Interviewer: This site on a DinB-like domain-containing protein mixes aromatic and aliphatic surface with acidic and basic side chains. How does a minibinder cover the greasy parts while accommodating so much charge?

The target sequence is: MKRLLAFLLFSMFSAATLLAQKPNFIEGVGQGYDGEWTHVSRQLIALAEAIPADKYAWRPAPGVRSTGEVIMHIAGANFYFLSLMGQKLPPDFQSVDEEKVAPEKAKVVDWLKRSLDAAGNARAHVTAADLKKTAKFLDHTVTHDDIYLRMVIHNNEHMGQLVAYARMNGVVPPWSEK

The starting binder, 74 residues long, is: SSRKRDYDPAMLRFFSRALARRLRRIGVTDPEEVGVLASLERILEALDDGDDAEIGRLLSDDAVVDALDDRMIN

This is the structural model for those sequences.
């Protein structure tokens, strides 16, 4: 009785410990595409959630995107890059108007998360042979591997922009809070 | 024009609308930018009409394609 109970408790504790374990890679630097993608995806979601809804229409100047427009552009670009590799767009994206959606934080955050999930799911199923496949990007022939690289770089470019937007509006990025 | 034009219609609509609204908001006066704005507005109309031939003609303009490509990258 006591030995069986201890074994069951140990097994349950061990399972909970394994479920709480961090991934096999260090997120971010030195972990290739998957580490960089996971890192920037979490940063983007954290920023989008931390910026108050009344700052989604704010822009630093007339010629630049507002907060919500930047985030919708990230989402749209993710779907665009995936479409170059054969992924179909969500049916409800077909009618999306970036500027009309941009002031609505809940809708913008939802589109961002959907686009990041779509990109993550596509990458999780990619094979080495898939990465060598070609696609047309603008007037260039590139590989799927090149497109994934463009995606992670592009998301990081705008993540840096959103850090600046957040700080200009008195929002400390969540990972910088003590 | 020999530029290849292979945009998904939904993506073309998304980026053309976003860029046209930016150009209208800043009130562009440079003749090339004014011309690009006019062409983007025609692309949006042609997309609504399903006029693939007009889309192809408008996308043969290097200034239009360069502006769209820049929007998609940046």
């Amino acid at each position: 009785m006591k030995r069986l109970l201890a074994f069951l408790l140990f097994s349950m504790f061990s399972a909970a410990t394994l479920l709480a374990q961090k991934p096999n890679f260090i997120e971010g630097v030195g972990q290739g595409y998957d580490g960089e993608w996971t890192h920037v995806s979490r940063q983007l979601i954290a920023l989008a959630e931390a910026i108050p809804a009344d700052k989604y229409a704010w822009r630093p100047a007339p010629g630049v995107r507002s907060t919500g427009e930047v985030i919708m552009h990230i989402a749209g670009a993710n779907f665009y890059f995936l479409s170059l590799m054969g992924q179909k767009l969500p049916p409800d994206f077909q009618s999306v108007d970036e500027e009309k959606v941009a002031p609505e934080k809940a809708k913008v955050v939802d589109w961002l998360k959907r686009s990041l999930d779509a990109a993550g799911n596509a990458r999780a199923h990619v094979t080495a042979a898939d990465l060598k496949k070609t696609a047309k990007f603008l007037d260039h022939t590139v590989t799927h591997d090149d497109i994934y690289l463009r995606m992670v770089i592009h998301n990081n470019e705008h993540m840096g922009q959103l850090v600046a937007y957040a700080r200009m509006n008195g929002v400390v990025p969540p990972w910088s809070e003590k | 024009s020999s530029r290849k034009r292979d945009y998904d219609p939904a993506m073309l609509r998304f980026f053309s609308r976003a860029l046209a609204r930016r150009l209208r908001r800043i009130g562009v006066t440079d003749p090339e930018e004014v011309g690009v704005l006019a062409s983007l507005e025609r692309i949006l109309e042609a997309l609504d009409d399903g006029d693939d031939a007009e889309i192809g003609r408008l996308l043969s303009d290097d200034a239009v394609v360069d502006a769209l490509d820049d929007r998609m990258i940046n």

Designer: It uses mainly helix 1, helix 4 and the loops at its ends. Every structure and every shift in binding discussed here comes from computation, with no measurement to confirm it.

Interviewer: Each step mutates the baseline, our best binder so far. What does I73Y do, given that this helix 4 isoleucine rests on target F137?

Designer: It ranks lower. Tyrosine reaches target F81, R150 and H154 as well as F137, so the contacts alone don't explain the loss.

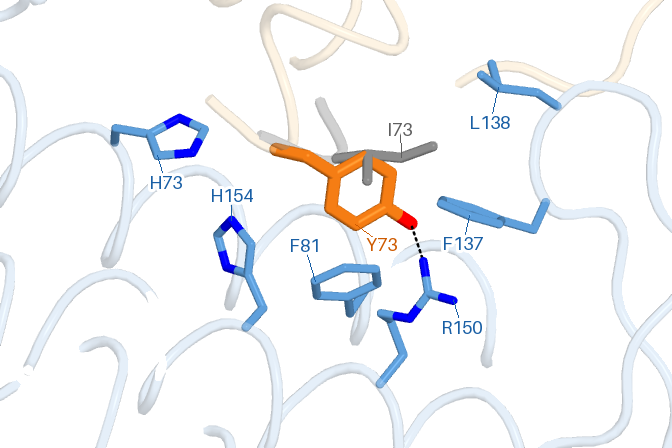
I73Y near target F81, F137, R150 and H154, with the old side chain gray, the new one orange and target residues blue. Each close-up shows one of several predicted models, with close polar atoms joined by dashes; the description keeps to bonds found in a majority of the models.

Interviewer: In helix 1, A10 touches target Q94 and A18 touches target E98. What about A10S+A18L?

Designer: The calculation strongly disfavors it, and neither new residue can be placed reliably. Leucine may be too bulky there, but the two effects can't be separated.

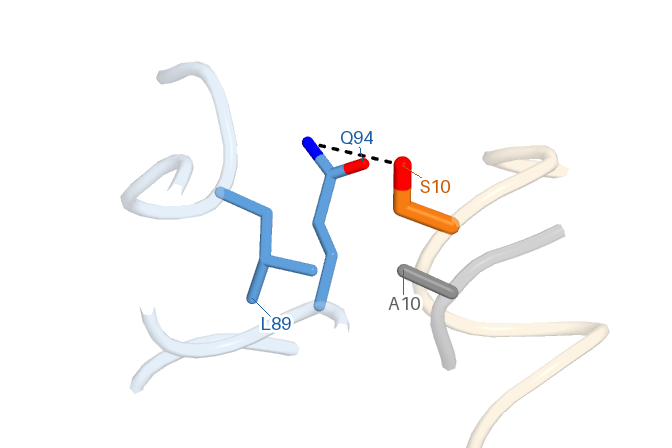
A10S beside target L89 and Q94.

Interviewer: And D8F+F15L? The loop aspartate grazes target L89, while the helix 1 phenylalanine lies against target Y80.

Designer: Predicted binding is much weaker. Leucine still meets target Y80, but the new phenylalanine finds no lasting partner. The binder shifts and its M11 loses target F93, suggesting disturbed packing.

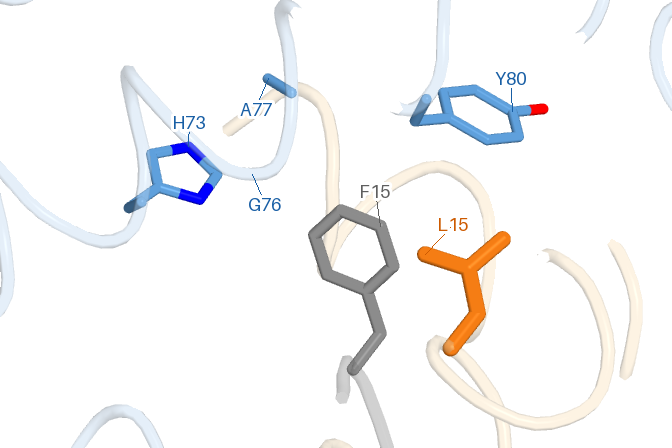
F15L with target H73, G76, A77 and Y80.

Interviewer: F14 nestles among target G76, F93, V96 and E98, and R17 leans on target D97. How does F14M+R17Y fare?

Designer: It ranks far lower, with no dependable placement for either residue. Losing a broad, rigid ring may be costly, though the arginine changes too.

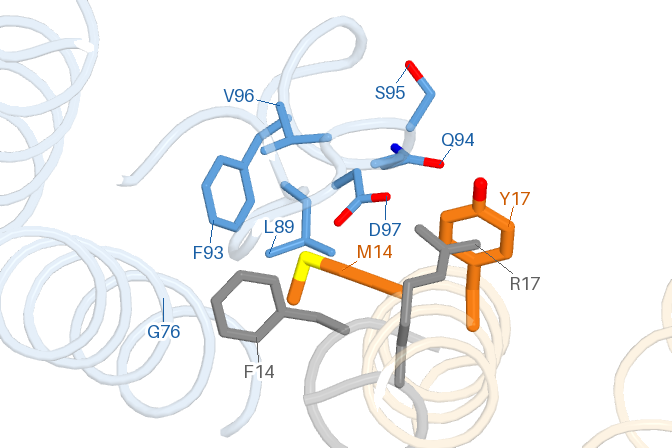
F14M+R17Y near target G76, F93, V96 and D97.

Interviewer: What if that same ring gains a hydroxyl, through F14Y?

Designer: The ranking hardly moves, so the baseline stays. Tyrosine keeps target F93, V96 and E98 and hydrogen-bonds to the backbone of target M72. That bond may only repay the cost of taking the hydroxyl out of water.

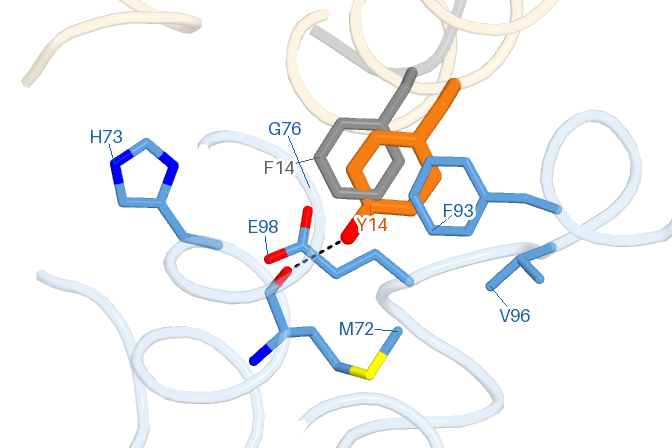
F14Y among target M72, F93, V96 and E98.

Interviewer: A10D+I73N puts polar groups where the binder touches target Q94 and F137. What happens?

Designer: It ranks about level and isn't kept. Both contacts persist, so these positions seem to tolerate modestly sized polar residues.

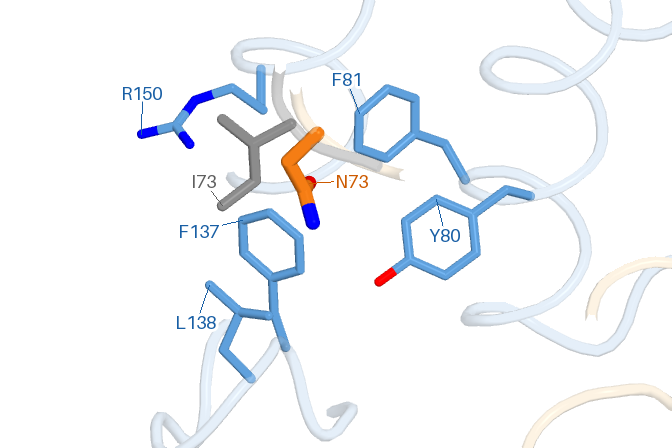
I73N near target Y80, F137 and L138.

Interviewer: Take R17V+R25E in helix 1. R17 touches target D97. R25 forms salt bridges with target E69 and E99 and bonds to the target's P62 backbone, close to its positive R59.

Designer: The pair is disfavored by the calculation. Glutamate bridges to target R59 but gives up the arginine's bonds, and valine only skims target D97 and E98. Those losses may outweigh the relieved repulsion.

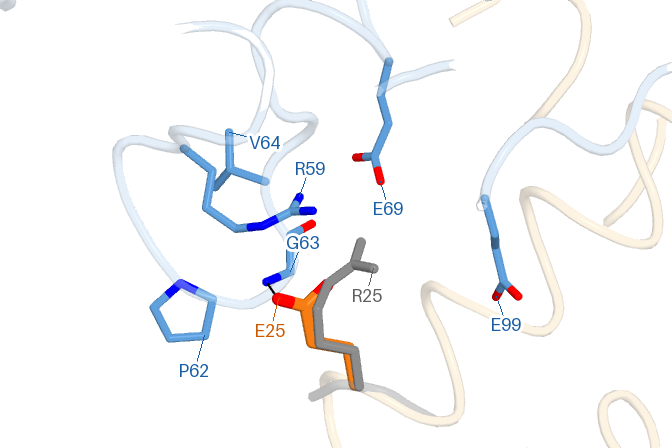
R25E with target R59, P62, E69 and E99.

Interviewer: On the same helix, R21 makes salt bridges with target D97 and E99, near target K100. What does R21A do?

Designer: It is predicted to bind more tightly and becomes the baseline. Alanine simply sits against target E99. Exposed salt bridges often contribute little, so removing a flexible positive chain near that lysine plausibly gains more than it loses.

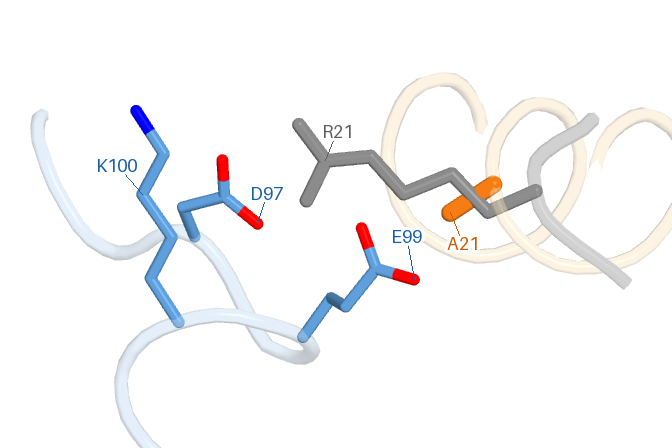
R21A beside target D97, E99 and K100.

Interviewer: How about R3K, in the N-terminal loop, where arginine forms a salt bridge with target D139?

Designer: There is no appreciable change in rank, and arginine stays. Lysine scarcely reaches the aspartate, which suggests this bridge matters little.

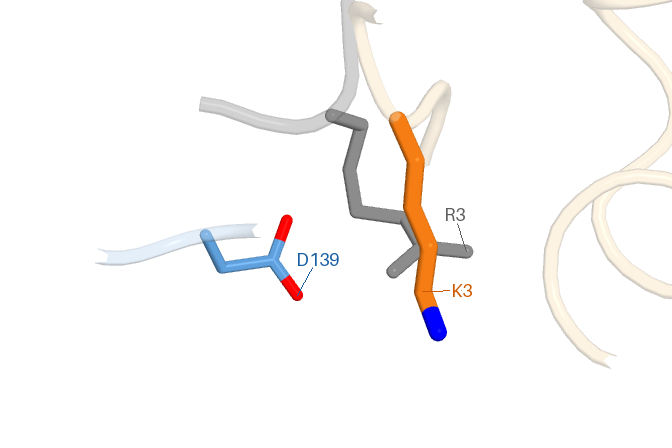
R3K beside target D139.

Interviewer: Nearby, binder R5 also bridges to target D139, while touching target L138 and bonding to its backbone. What of R5I?

Designer: That variant ranks lower. Isoleucine holds no stable contact, probably because it lacks arginine's reach, charge and side-chain hydrogen-bond donors.

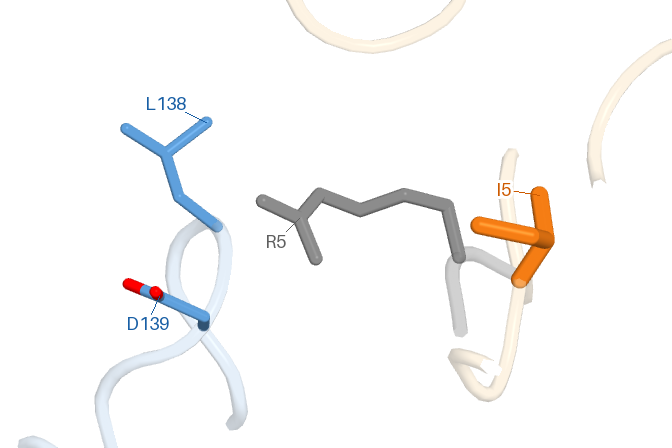
R5I beside target L138 and D139.

Interviewer: R3K+R22H alters the bridge to target D139 and a helix 1 hydrogen bond to the backbone of target G63. How does it compare?

Designer: The calculation favors it, and both mutations carry forward. Histidine lies against target G63, lysine brushes target D139, and binder F15 gains target G76. Since R3K alone is neutral, R22H is the likely contributor, perhaps because a compact ring suits the exposed backbone at glycine.

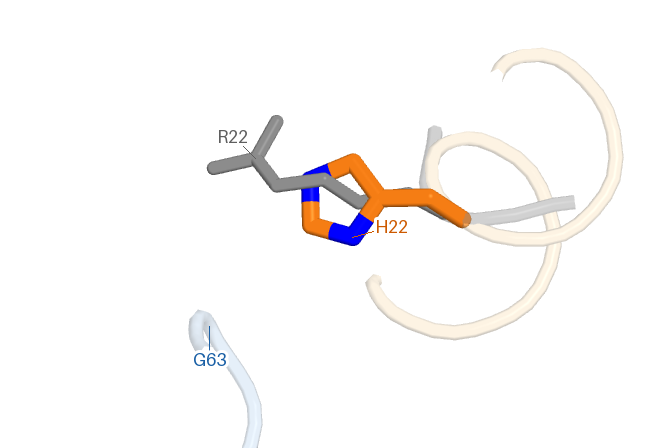
R22H beside target G63.

Interviewer: Now K3R+F14H. The lysine is just within reach of target D139, and the phenylalanine contacts target M72, G76, F93, V96 and E98.

Designer: This design is expected to bind more weakly. Arginine touches the aspartate, but histidine retains only target F93. Position 3 makes little difference on its own, so the smaller, more polar ring is the probable cause.

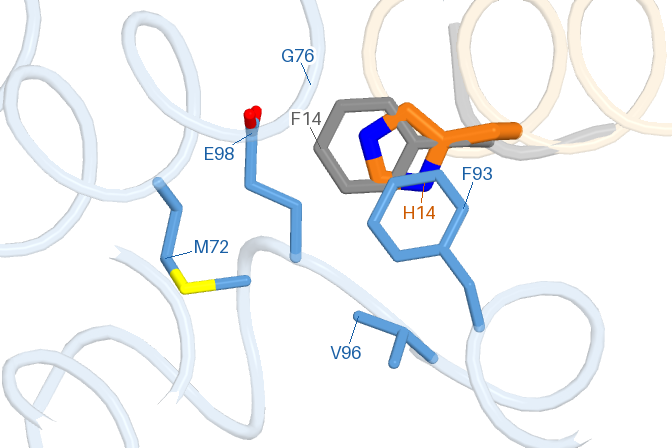
F14H among target M72, G76, F93, V96 and E98.

Interviewer: The binder's loop residue K4 has no regular partner on the target. What comes of K4M?

Designer: It ranks much the same and is set aside. Methionine finds no partner either, consistent with a position outside the interface.

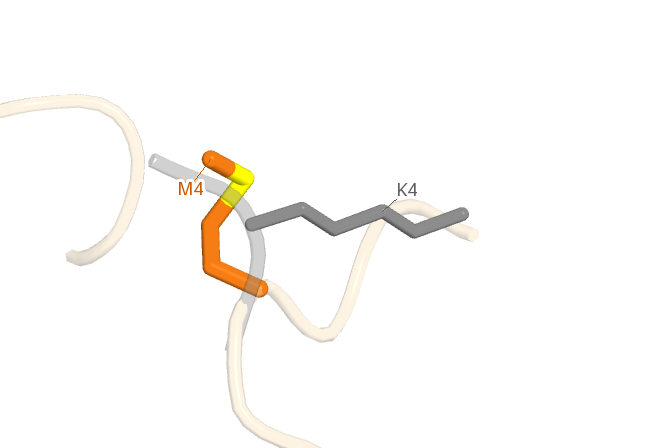
K4M, with no target residue near enough to draw.

Interviewer: And K4I+M11V? Unlike that lysine, the helix 1 methionine touches target G76, F79, Y80, L89 and F93.

Designer: The pair ranks higher, giving a new baseline. Isoleucine stays unengaged and valine touches only target Y80. Elsewhere, binder R5 regains a backbone bond to target L138, binder D8 meets target S83, and binder I73 reaches target L138. A shorter side chain might let the binder settle differently, but neither mutation is isolated.

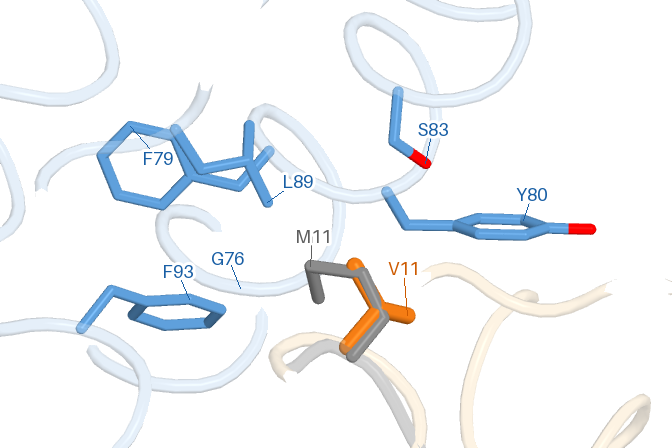
M11V with target G76, F79, Y80, S83, L89 and F93.

Interviewer: R25 still lies along target R59 and bonds to the target's P62 backbone. The binder's terminal N74 has a backbone hydrogen bond with target R65. What about R25H+N74E?

Designer: It is heavily disfavored by the calculation. Glutamate adds backbone bonds with target H73 and H158, but histidine disengages, and binder R5 loses its bridge to target D139. Either the lost arginine or the added negative charge could be responsible.

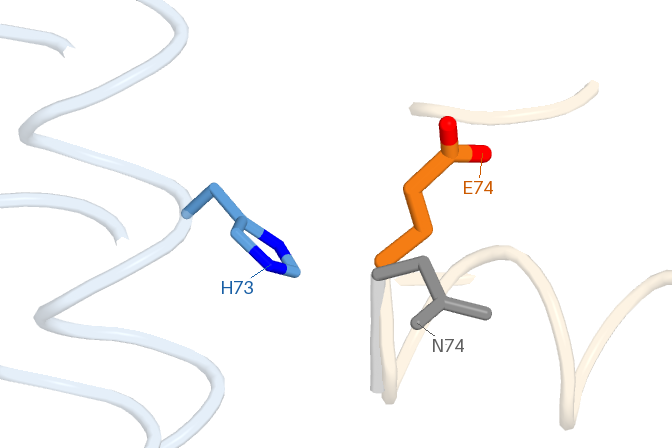
N74E beside target H73.

Interviewer: In helix 4, R71 makes backbone bonds with target R65 and H73, and its charge sits close to that arginine's. Does R71E change things?

Designer: The ranking is essentially unchanged, so the baseline stands. Glutamate keeps those bonds and bridges to target R65, while binder I73 loses a backbone bond with target H154. The effects may cancel, or backbone may matter more than charge here.

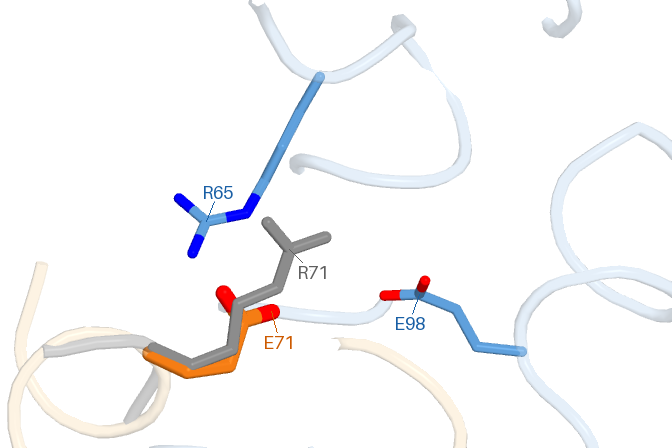
R71E with target R65 and E98.

Interviewer: D8E+D69E lengthens two aspartates, one in the loop against target S83, the other in helix 4 against target L138. The result?

Designer: Modelled binding is weaker. Both contacts survive and binder E8 adds target L89, but binder R5 loses its hold on target L138. The extra length may displace that arginine.

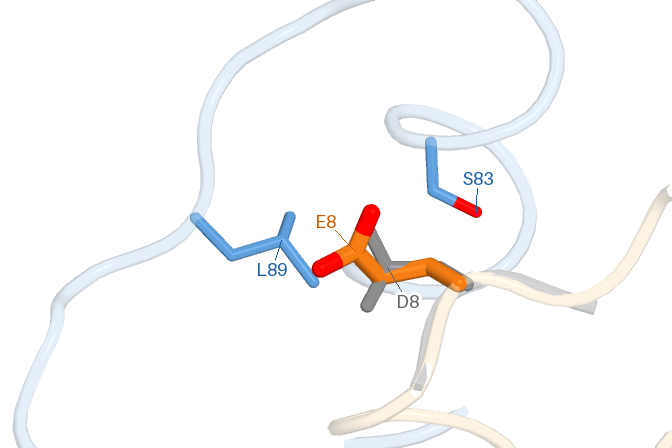
D8E beside target S83 and L89.

Interviewer: What about F14V+R24T? The phenylalanine spans its patch from target M72 to E98, while the helix 1 arginine only grazes target E99.

Designer: It ranks below the baseline. Valine touches target F93, Q94 and V96 but misses M72, G76 and E98, and threonine has no consistent contact. An underfilled patch would fit the other results at position 14, though this pair doesn't prove it.

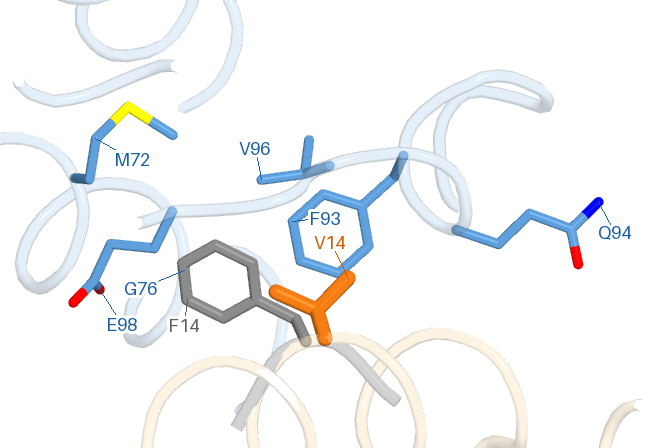
F14V among target M72, G76, F93, Q94, V96 and E98.

Interviewer: Which design comes out on top?

Designer: The one carrying R3K+K4I+M11V+R21A+R22H. It ranks far higher than the start, and its interface is predicted with confidence.

Its sequence is: SSKIRDYDPAVLRFFSRALAAHLRRIGVTDPEEVGVLASLERILEALDDGDDAEIGRLLSDDAVVDALDDRMIN

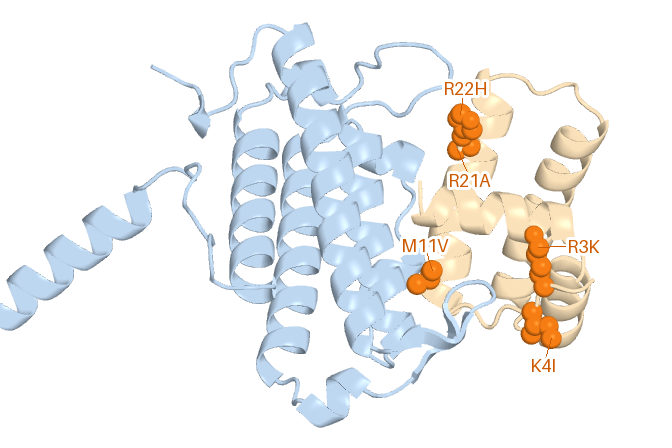
The final complex, with the target pale blue, the binder pale orange and side chains that differ from the start as orange spheres.

Interviewer: So what does this target want from a binder?

Designer: The predictions favor phenylalanine or tyrosine at binder position 14, against target F93 and V96, and arginine at 5, reaching target L138 and D139. Arginine at 25 also seems worth keeping, though that evidence comes from paired mutations. Around these, they favor alanine at 21, probably histidine at 22, and valine at 11 in company with isoleucine at 4. The binder's C-terminal end supplies backbone hydrogen bonds and covers target Y80, F137 and L138, accepting either charge at 71 and isoleucine or asparagine at 73.

They argue against tyrosine at 73 and isoleucine at 5 and, less certainly, against smaller or nonaromatic residues at 14, extra bulk at 18 and longer acids at 8 and 69. An added contact or salt bridge is no guarantee of tighter predicted binding, so judge each by its charged neighbors and by what it displaces.